Side chains at the interface of a TetR minibinder

The starting design is an 89-residue minibinder that lays its second and third helices against the regulatory protein TetR from Halanaerobiales.

Target sequence: MIDFDSKDIKKKRMLKIFIEATRDLIEKDGIEQVTIRGVAKKAGYNSATIYNYFDNCRQLIFFASLDFLGEYSQAMPEYIAKAEDEIERFIKMWECFCKYSFENPKIYYAIFTDNIGDNPEILMEKYFNLFPEKLGTPPADLMPMLSDPDLSHRAAIASQPLINKNYLSQKTAREMDKMITYIYHGMLTLMVNQRIEYSSTQALEIITAQIKSIVENAIYCQQK

Starting design: MSKKEKVEEVRKLAKQVFKLAKKARKKSEKEGDDFALEIVARAKRKVGRILAAANNIAKSPDDSDEVHEILKLFIMQAKGLRAFLKLYV

Here is the predicted structure of the unmutated complex.
Amino acid sequence: MIDFDSKDIKKKRMLKIFIEATRDLIEKDGIEQVTIRGVAKKAGYNSATIYNYFDNCRQLIFFASLDFLGEYSQAMPEYIAKAEDEIERFIKMWECFCKYSFENPKIYYAIFTDNIGDNPEILMEKYFNLFPEKLGTPPADLMPMLSDPDLSHRAAIASQPLINKNYLSQKTAREMDKMITYIYHGMLTLMVNQRIEYSSTQALEIITAQIKSIVENAIYCQQK
Amino acid sequence: MSKKEKVEEVRKLAKQVFKLAKKARKKSEKEGDDFALEIVARAKRKVGRILAAANNIAKSPDDSDEVHEILKLFIMQAKGLRAFLKLYV
Repeated sequence: MIDFDSKDIKKKRMLKIFIEATRDLIEKDGIEQVTIRGVAKKAGYNSATIYNYFDNCRQLIFFASLDFLGEYSQAMPEYIAKAEDEIERFIKMWECFCKYSFENPKIYYAIFTDNIGDNPEILMEKYFNLFPEKLGTPPADLMPMLSDPDLSHRAAIASQPLINKNYLSQKTAREMDKMITYIYHGMLTLMVNQRIEYSSTQALEIITAQIKSIVENAIYCQQK
Repeated sequence: MSKKEKVEEVRKLAKQVFKLAKKARKKSEKEGDDFALEIVARAKRKVGRILAAANNIAKSPDDSDEVHEILKLFIMQAKGLRAFLKLYV
């Protein structure tokens, strides 16, 4: 990738141009208004040129949506710093994620829930190679979670300390993680599709209570 | 840090990550934790890509601010993968 061949340098510049044009259209018009033709026009190229670099519009929207994760990533250390134990830390990690998700549900849907027809892990790595400054400087122990676009993986990373501290068995933790991730995806999808009309604050209160209940029940059942 | 020093830091961290990945894989296999096996395998693949990219940067005379930012990213990511894999050993 980092090669002096002018072809590789041109490819990197073109990727940046199209991703930045898409980000600007999301900010101006909203994610639902983004089209390949609109991005091409904004960038000063024809639509055929975009397809030399991206497989489809969803992939392009995925890249541009990653730019909006900065506030969440920066907020996470402060959220968990207040935690008194690993259980509270886990709950606060989910609370922080849900807060930012429900403030921008279509963006988070595009990143974590929508089908982009490709490996989101590889695409996210490409994004940060193009825009290394966008990752910021999170604590090293949070980096793997914050840089993983697969929510089930993020949940498992977040819950691992509960297993290591013997609060939960691996089996129980994996079941807990599934329940939480399915509830999150469900609520997010219903919000995106306007099947429920919760404010971001209402959605956060509801899911936080559900997450706390799931975690407490998992720990109680493990102790039996 | 110079470009050369940053590349060497990436190489040093990658060695540590590969060693931890091997230990984490063995533990996860022993415990039958298929989910952990997948996560550990992804971490190993990610550091492999980081190492390959750093080695390509080392072959190039490019010493721009952009190259230095990418190498800083690689160092941060490798440190994260190291800390992450310690949870699985």

On binder helix 2, Arg42, Lys46 and Arg49 face an acidic patch formed by target Glu121, Glu125 and Asp148. Helix 3 offers mostly nonpolar side chains, and binder Asp33, in a loop, pairs with target Arg174. All structures and effects here come from computer prediction, not measurement. Each variant is compared with its parent, the best design so far, and mutations are always in the binder.

Is glutamine 77 to lysine deleterious to binding? Prediction: No, it is neutral. This helix 3 position trades a glancing contact with target Met143 for equally faint ones with Glu125, Phe128 and Leu135. The parent stays.

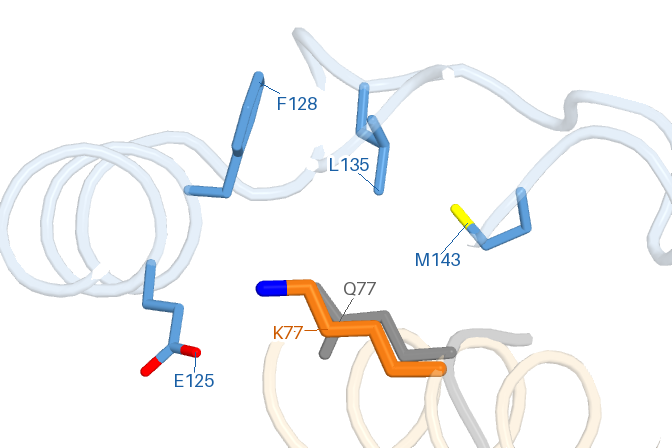
Glutamine 77 (gray) to lysine (orange), with target Glu125, Phe128, Leu135 and Met143 in blue. These views use one predicted model apiece and draw its polar contacts as dashes; only those that persist from model to model count as bonds in the text.

Does arginine 42 to histidine hurt binding? Prediction: No, it is essentially neutral. Hydrogen bonds replace the salt bridges to target Glu121 and Asp148, perhaps compensating for them. Arginine is retained.

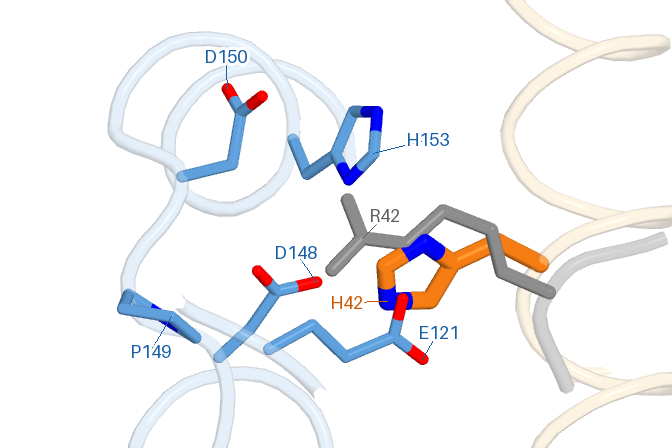
Arginine 42 to histidine, with target Glu121, Asp148 and His153.

What is the effect of glutamate 69 to methionine plus phenylalanine 84 to tyrosine? Prediction: Neutral. On helix 3, Met69 rests against target Pro132, which glutamate only grazed, while Tyr84 keeps the old ring's contacts with target Pro144 and Ile157. Neither mutation is kept.

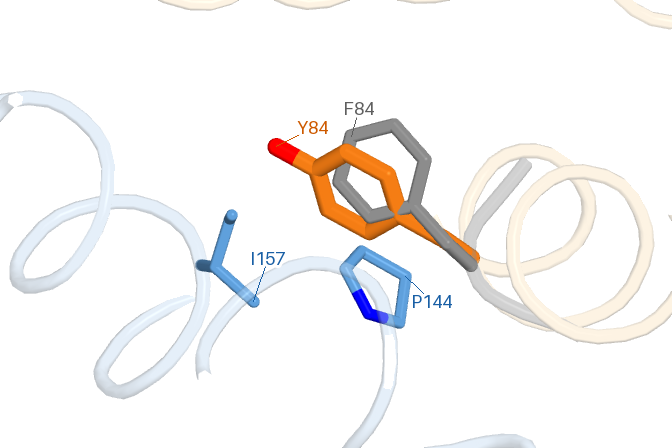
Phenylalanine 84 to tyrosine, with target Pro144 and Ile157.

Is proline 61 to tyrosine deleterious? Prediction: No, it is neutral. Neither side chain makes lasting contact with the target from this loop, and proline stays.

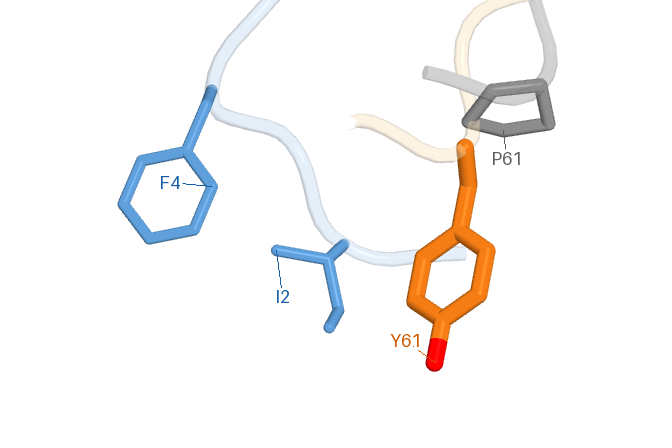
Proline 61 to tyrosine, with target Ile2 and Phe4.

Before ordering leucine 81 to lysine, should we expect it to hurt binding? Prediction: Yes, binding suffers badly. Leu81, on helix 3, only brushes target Pro144, yet with lysine the binder cannot be placed reliably. A charge here may disturb the binder's own packing or a nonpolar part of the interface. Leucine stays.

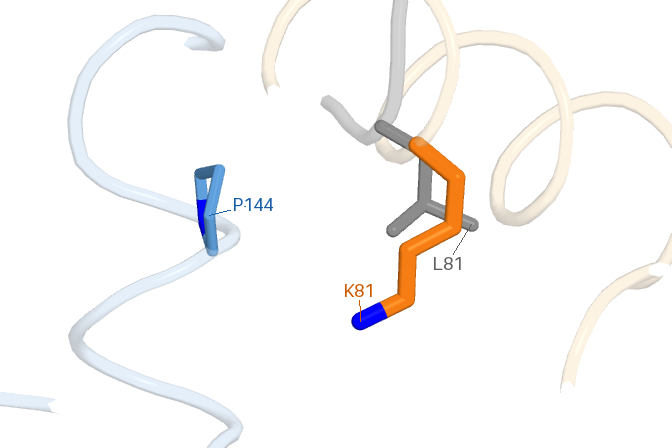
Leucine 81 to lysine, with target Pro144.

How do phenylalanine 35 to tryptophan and glutamate 66 to arginine together affect binding? Prediction: Negatively. On helix 2, the larger ring keeps target Ala156 and Arg174 and reaches Lys178, but loses Ser152 and His153. On helix 3, position 66 leaves the fringes of target Lys12 and Lys16 for Asp8. Either mutation could be responsible, and both are dropped.

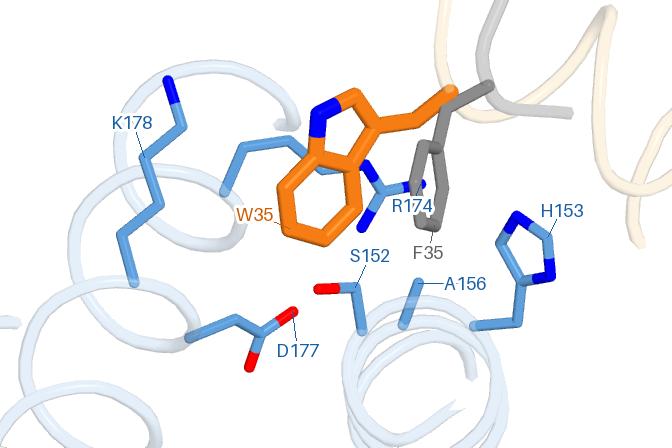
Phenylalanine 35 to tryptophan, with target Ser152, His153, Ala156 and Arg174.

Is isoleucine 57 to methionine detrimental? Prediction: No, it is neutral. Methionine reaches from helix 2 to target Phe4, whereas isoleucine has no steady partner. The added contact brings no clear benefit, so the parent stands.

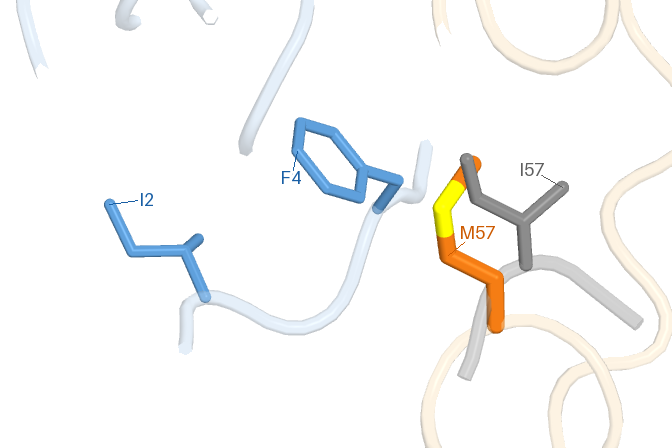
Isoleucine 57 to methionine, with target Ile2 and Phe4.

Does isoleucine 70 to phenylalanine hurt binding? Prediction: No, it actually helps. Isoleucine on helix 3 merely skims target Lys12 and Asn129, while phenylalanine lies against target Phe4, plausibly burying more nonpolar surface between the two rings. Elsewhere, binder Ile39 gains contact with target Ile157, and binder Arg45 forms a salt bridge with target Glu121. This variant becomes the parent.

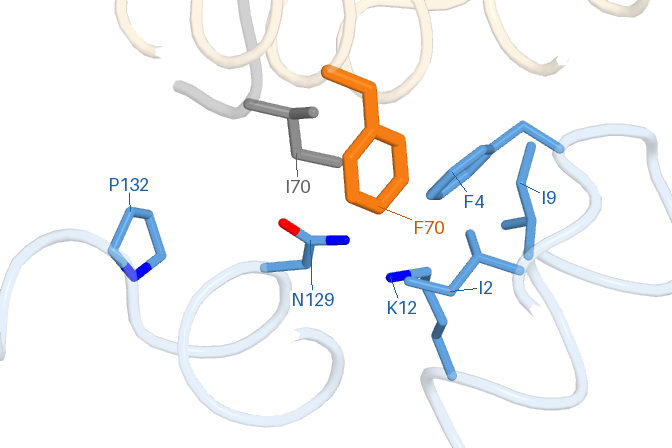
Isoleucine 70 to phenylalanine, with target Phe4, Ile9, Lys12 and Asn129.

What is the effect of leucine 73 to asparagine? Prediction: Neutral. This helix 3 position exchanges packing against target Asn129 for a hydrogen bond to it and contact with Pro132, apparently an even trade. Leucine remains.

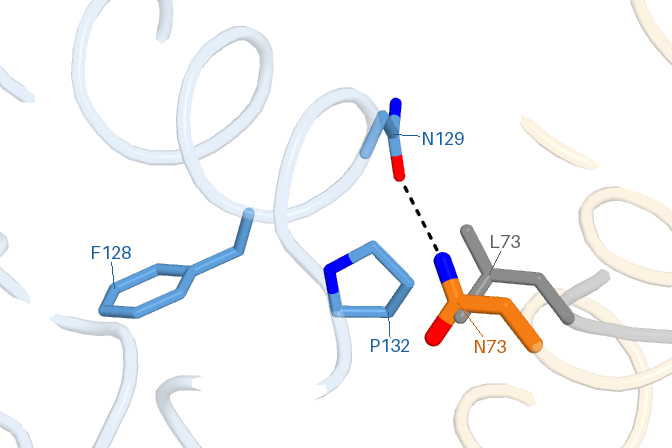
Leucine 73 to asparagine, with target Phe128, Asn129 and Pro132.

Is phenylalanine 35 to methionine with lysine 46 to arginine deleterious? Prediction: No, it is strongly advantageous. Met35 keeps target Ser152, His153 and Arg174 and trades Lys178 for Ala156. Arg46 preserves lysine's hydrogen bond to target Ser147 and adds contact with Glu125. Flexible methionine may fit better than a rigid ring, and arginine may span the acidic patch better, but their contributions cannot be separated. Both pass into the new parent.

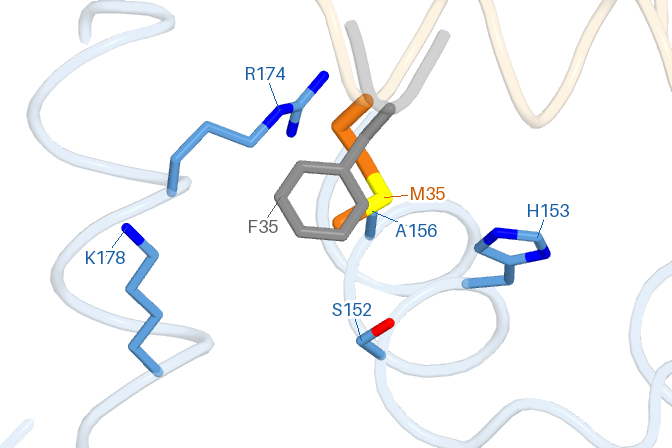
Phenylalanine 35 to methionine, with target Ser152, His153, Ala156 and Arg174.

Would arginine 42 to lysine weaken binding? Prediction: No, it is essentially neutral. Lysine keeps the salt bridge to target Asp148, loses the one to Glu125, and hydrogen-bonds to His153 instead of the Ser147 backbone. As with histidine, the patch seems to accept another hydrogen-bond donor. The parent is unchanged.

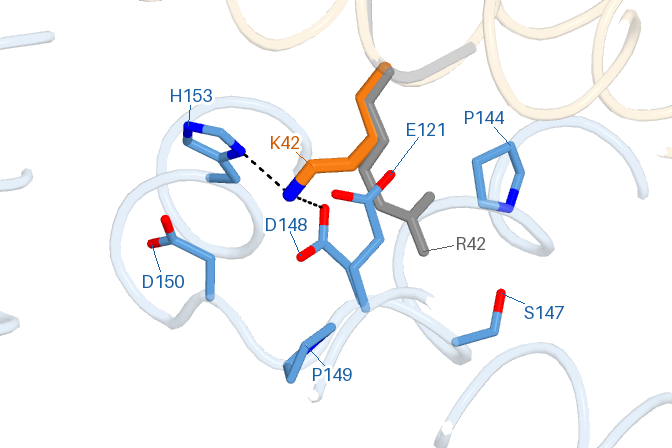
Arginine 42 to lysine, with target Glu121, Ser147, Asp148 and His153.

What effect does phenylalanine 84 to leucine have? Prediction: Positive. Leucine holds target Pro144 and Ile157 while releasing Asp141. Binder Ala83 now meets target Ala140, binder Arg46 hydrogen-bonds to the target's Pro144 backbone, and binder Arg42 regains a salt bridge with target Glu121. A side chain smaller than phenylalanine or tyrosine may let the helices settle more snugly. The mutation is carried forward.

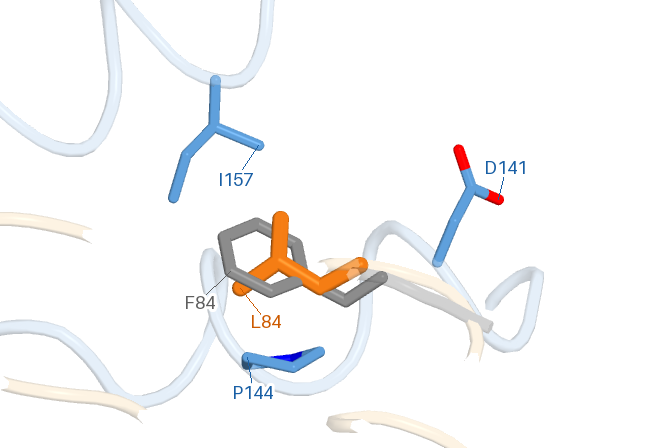
Phenylalanine 84 to leucine, with target Asp141, Pro144 and Ile157.

Is isoleucine 57 to glycine with leucine 87 to lysine deleterious? Prediction: No, it is neutral. Glycine gives up most of the contact that Ile57 makes with target Phe4 in this parent, though binder Ala53 now touches that ring. On helix 3, Lys87 adds contact with target Asp141 and keeps the backbone hydrogen bond to Asn164, which needs no particular side chain. Neither is adopted.

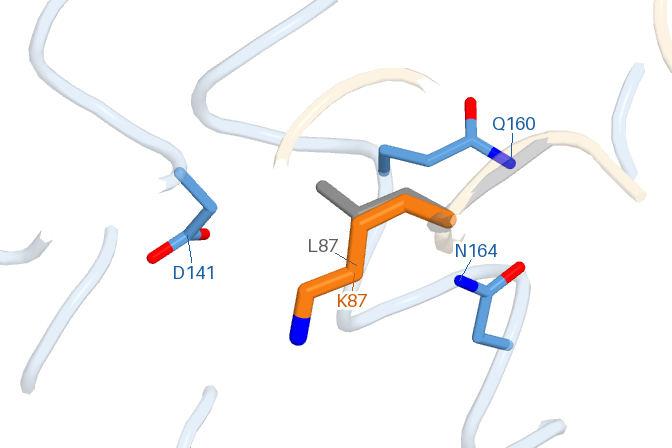
Leucine 87 to lysine, with target Asp141, Gln160 and Asn164.

Does aspartate 33 to leucine plus glutamine 77 to methionine hurt binding? Prediction: Yes, severely. In the parent, Asp33 touches target Gln170 and pairs with Arg174, while binder Gln77 hydrogen-bonds to target Asn129. The variant yields no dependable complex. Losing these polar links is a plausible cause, though neither mutation is tested alone. Both are discarded.

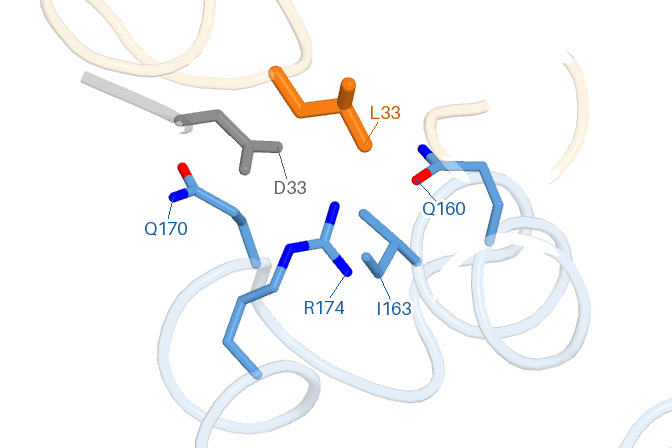
Aspartate 33 to leucine, overlaid on the parent's pose, with target Gln170 and Arg174.

What is the effect of alanine 52 to valine? Prediction: Neutral. Neither residue consistently engages the target from this spot on helix 2, and alanine stays.

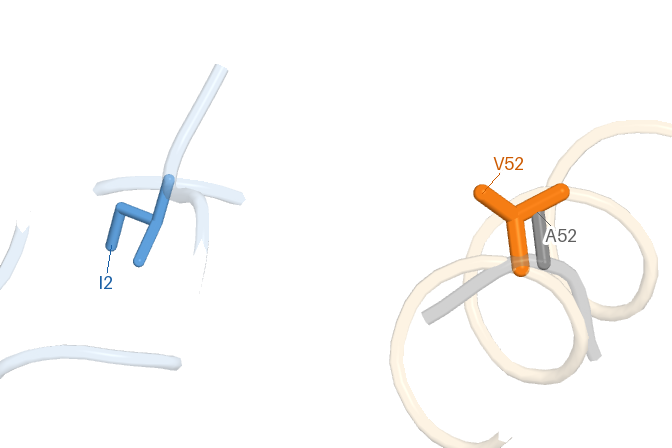
Alanine 52 to valine, with target Ile2.

Is aspartate 33 to proline with methionine 35 to alanine deleterious? Prediction: Yes, highly deleterious. No trustworthy bound arrangement emerges. Proline removes the charge that pairs with target Arg174 and constrains the loop, while alanine is probably too short to cover target Ser152, His153 and Ala156 as methionine does. Either or both could explain the loss, and the parent stands.

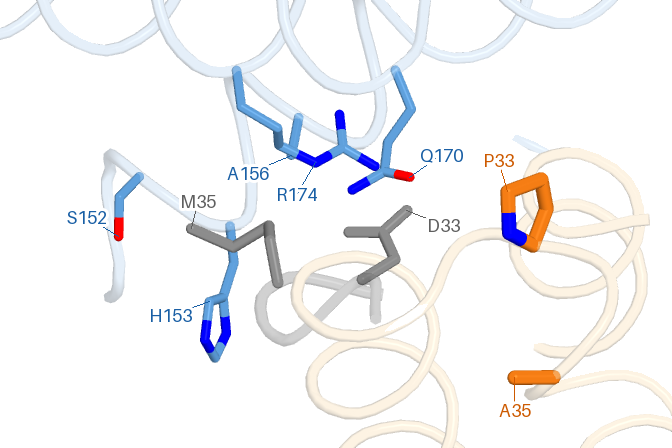
Aspartate 33 to proline and methionine 35 to alanine, overlaid on the parent's pose, with target Ser152, His153, Ala156, Gln170 and Arg174.

Would leucine 73 to phenylalanine hurt binding? Prediction: No, it is essentially neutral. The ring keeps target Asn129 and Pro132 and adds Phe128 and Met143. Meanwhile binder Arg42 gains target His153 but loses its bonds to Glu125 and Ser147. The broader packing brings no net gain, and leucine stays.

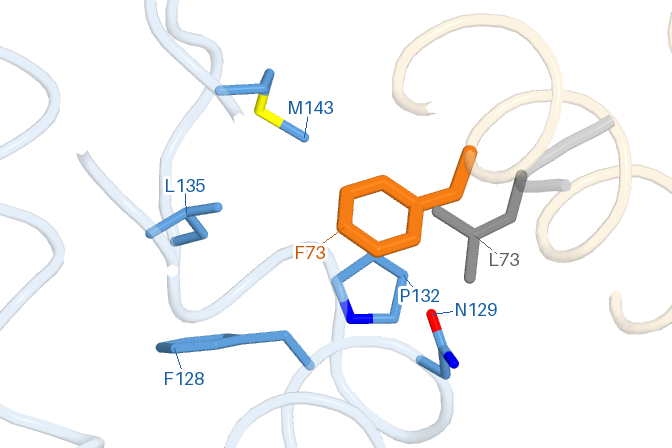
Leucine 73 to phenylalanine, with target Phe128, Asn129, Pro132 and Met143.

The best design combines phenylalanine 35 to methionine, lysine 46 to arginine, isoleucine 70 to phenylalanine and phenylalanine 84 to leucine. It is predicted to bind far better than the start, with a confidently modelled interface.

Final design: MSKKEKVEEVRKLAKQVFKLAKKARKKSEKEGDDMALEIVARAKRRVGRILAAANNIAKSPDDSDEVHEFLKLFIMQAKGLRALLKLYV

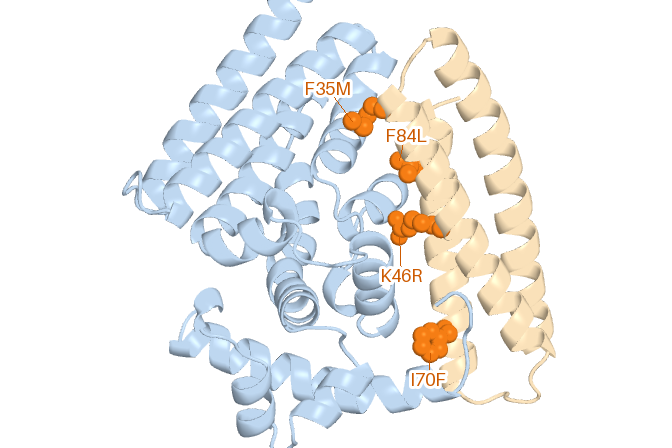
The final complex, with the target pale blue, the binder pale orange and the mutated side chains as orange spheres.

Against this target, the predictions favor a basic face on binder helix 2, with arginines 42, 45, 46 and 49 opposite the acidic patch, although position 42 tolerates histidine or lysine. Nearby, they favor keeping binder Asp33 beside target Arg174, and methionine at 35 in company with Arg46. On helix 3, they favor an aromatic ring at 70 against target Phe4 and leucines at 81 and 84 around target Pro144, while position 73 accepts polar or aromatic alternatives.

The predictions argue against lysine at binder position 81, against tryptophan 35 combined with arginine 66, and against removing Asp33 together with either Gln77 or Met35. Extra contact alone, as at binder positions 57, 69 and 73, is not enough to improve predicted binding.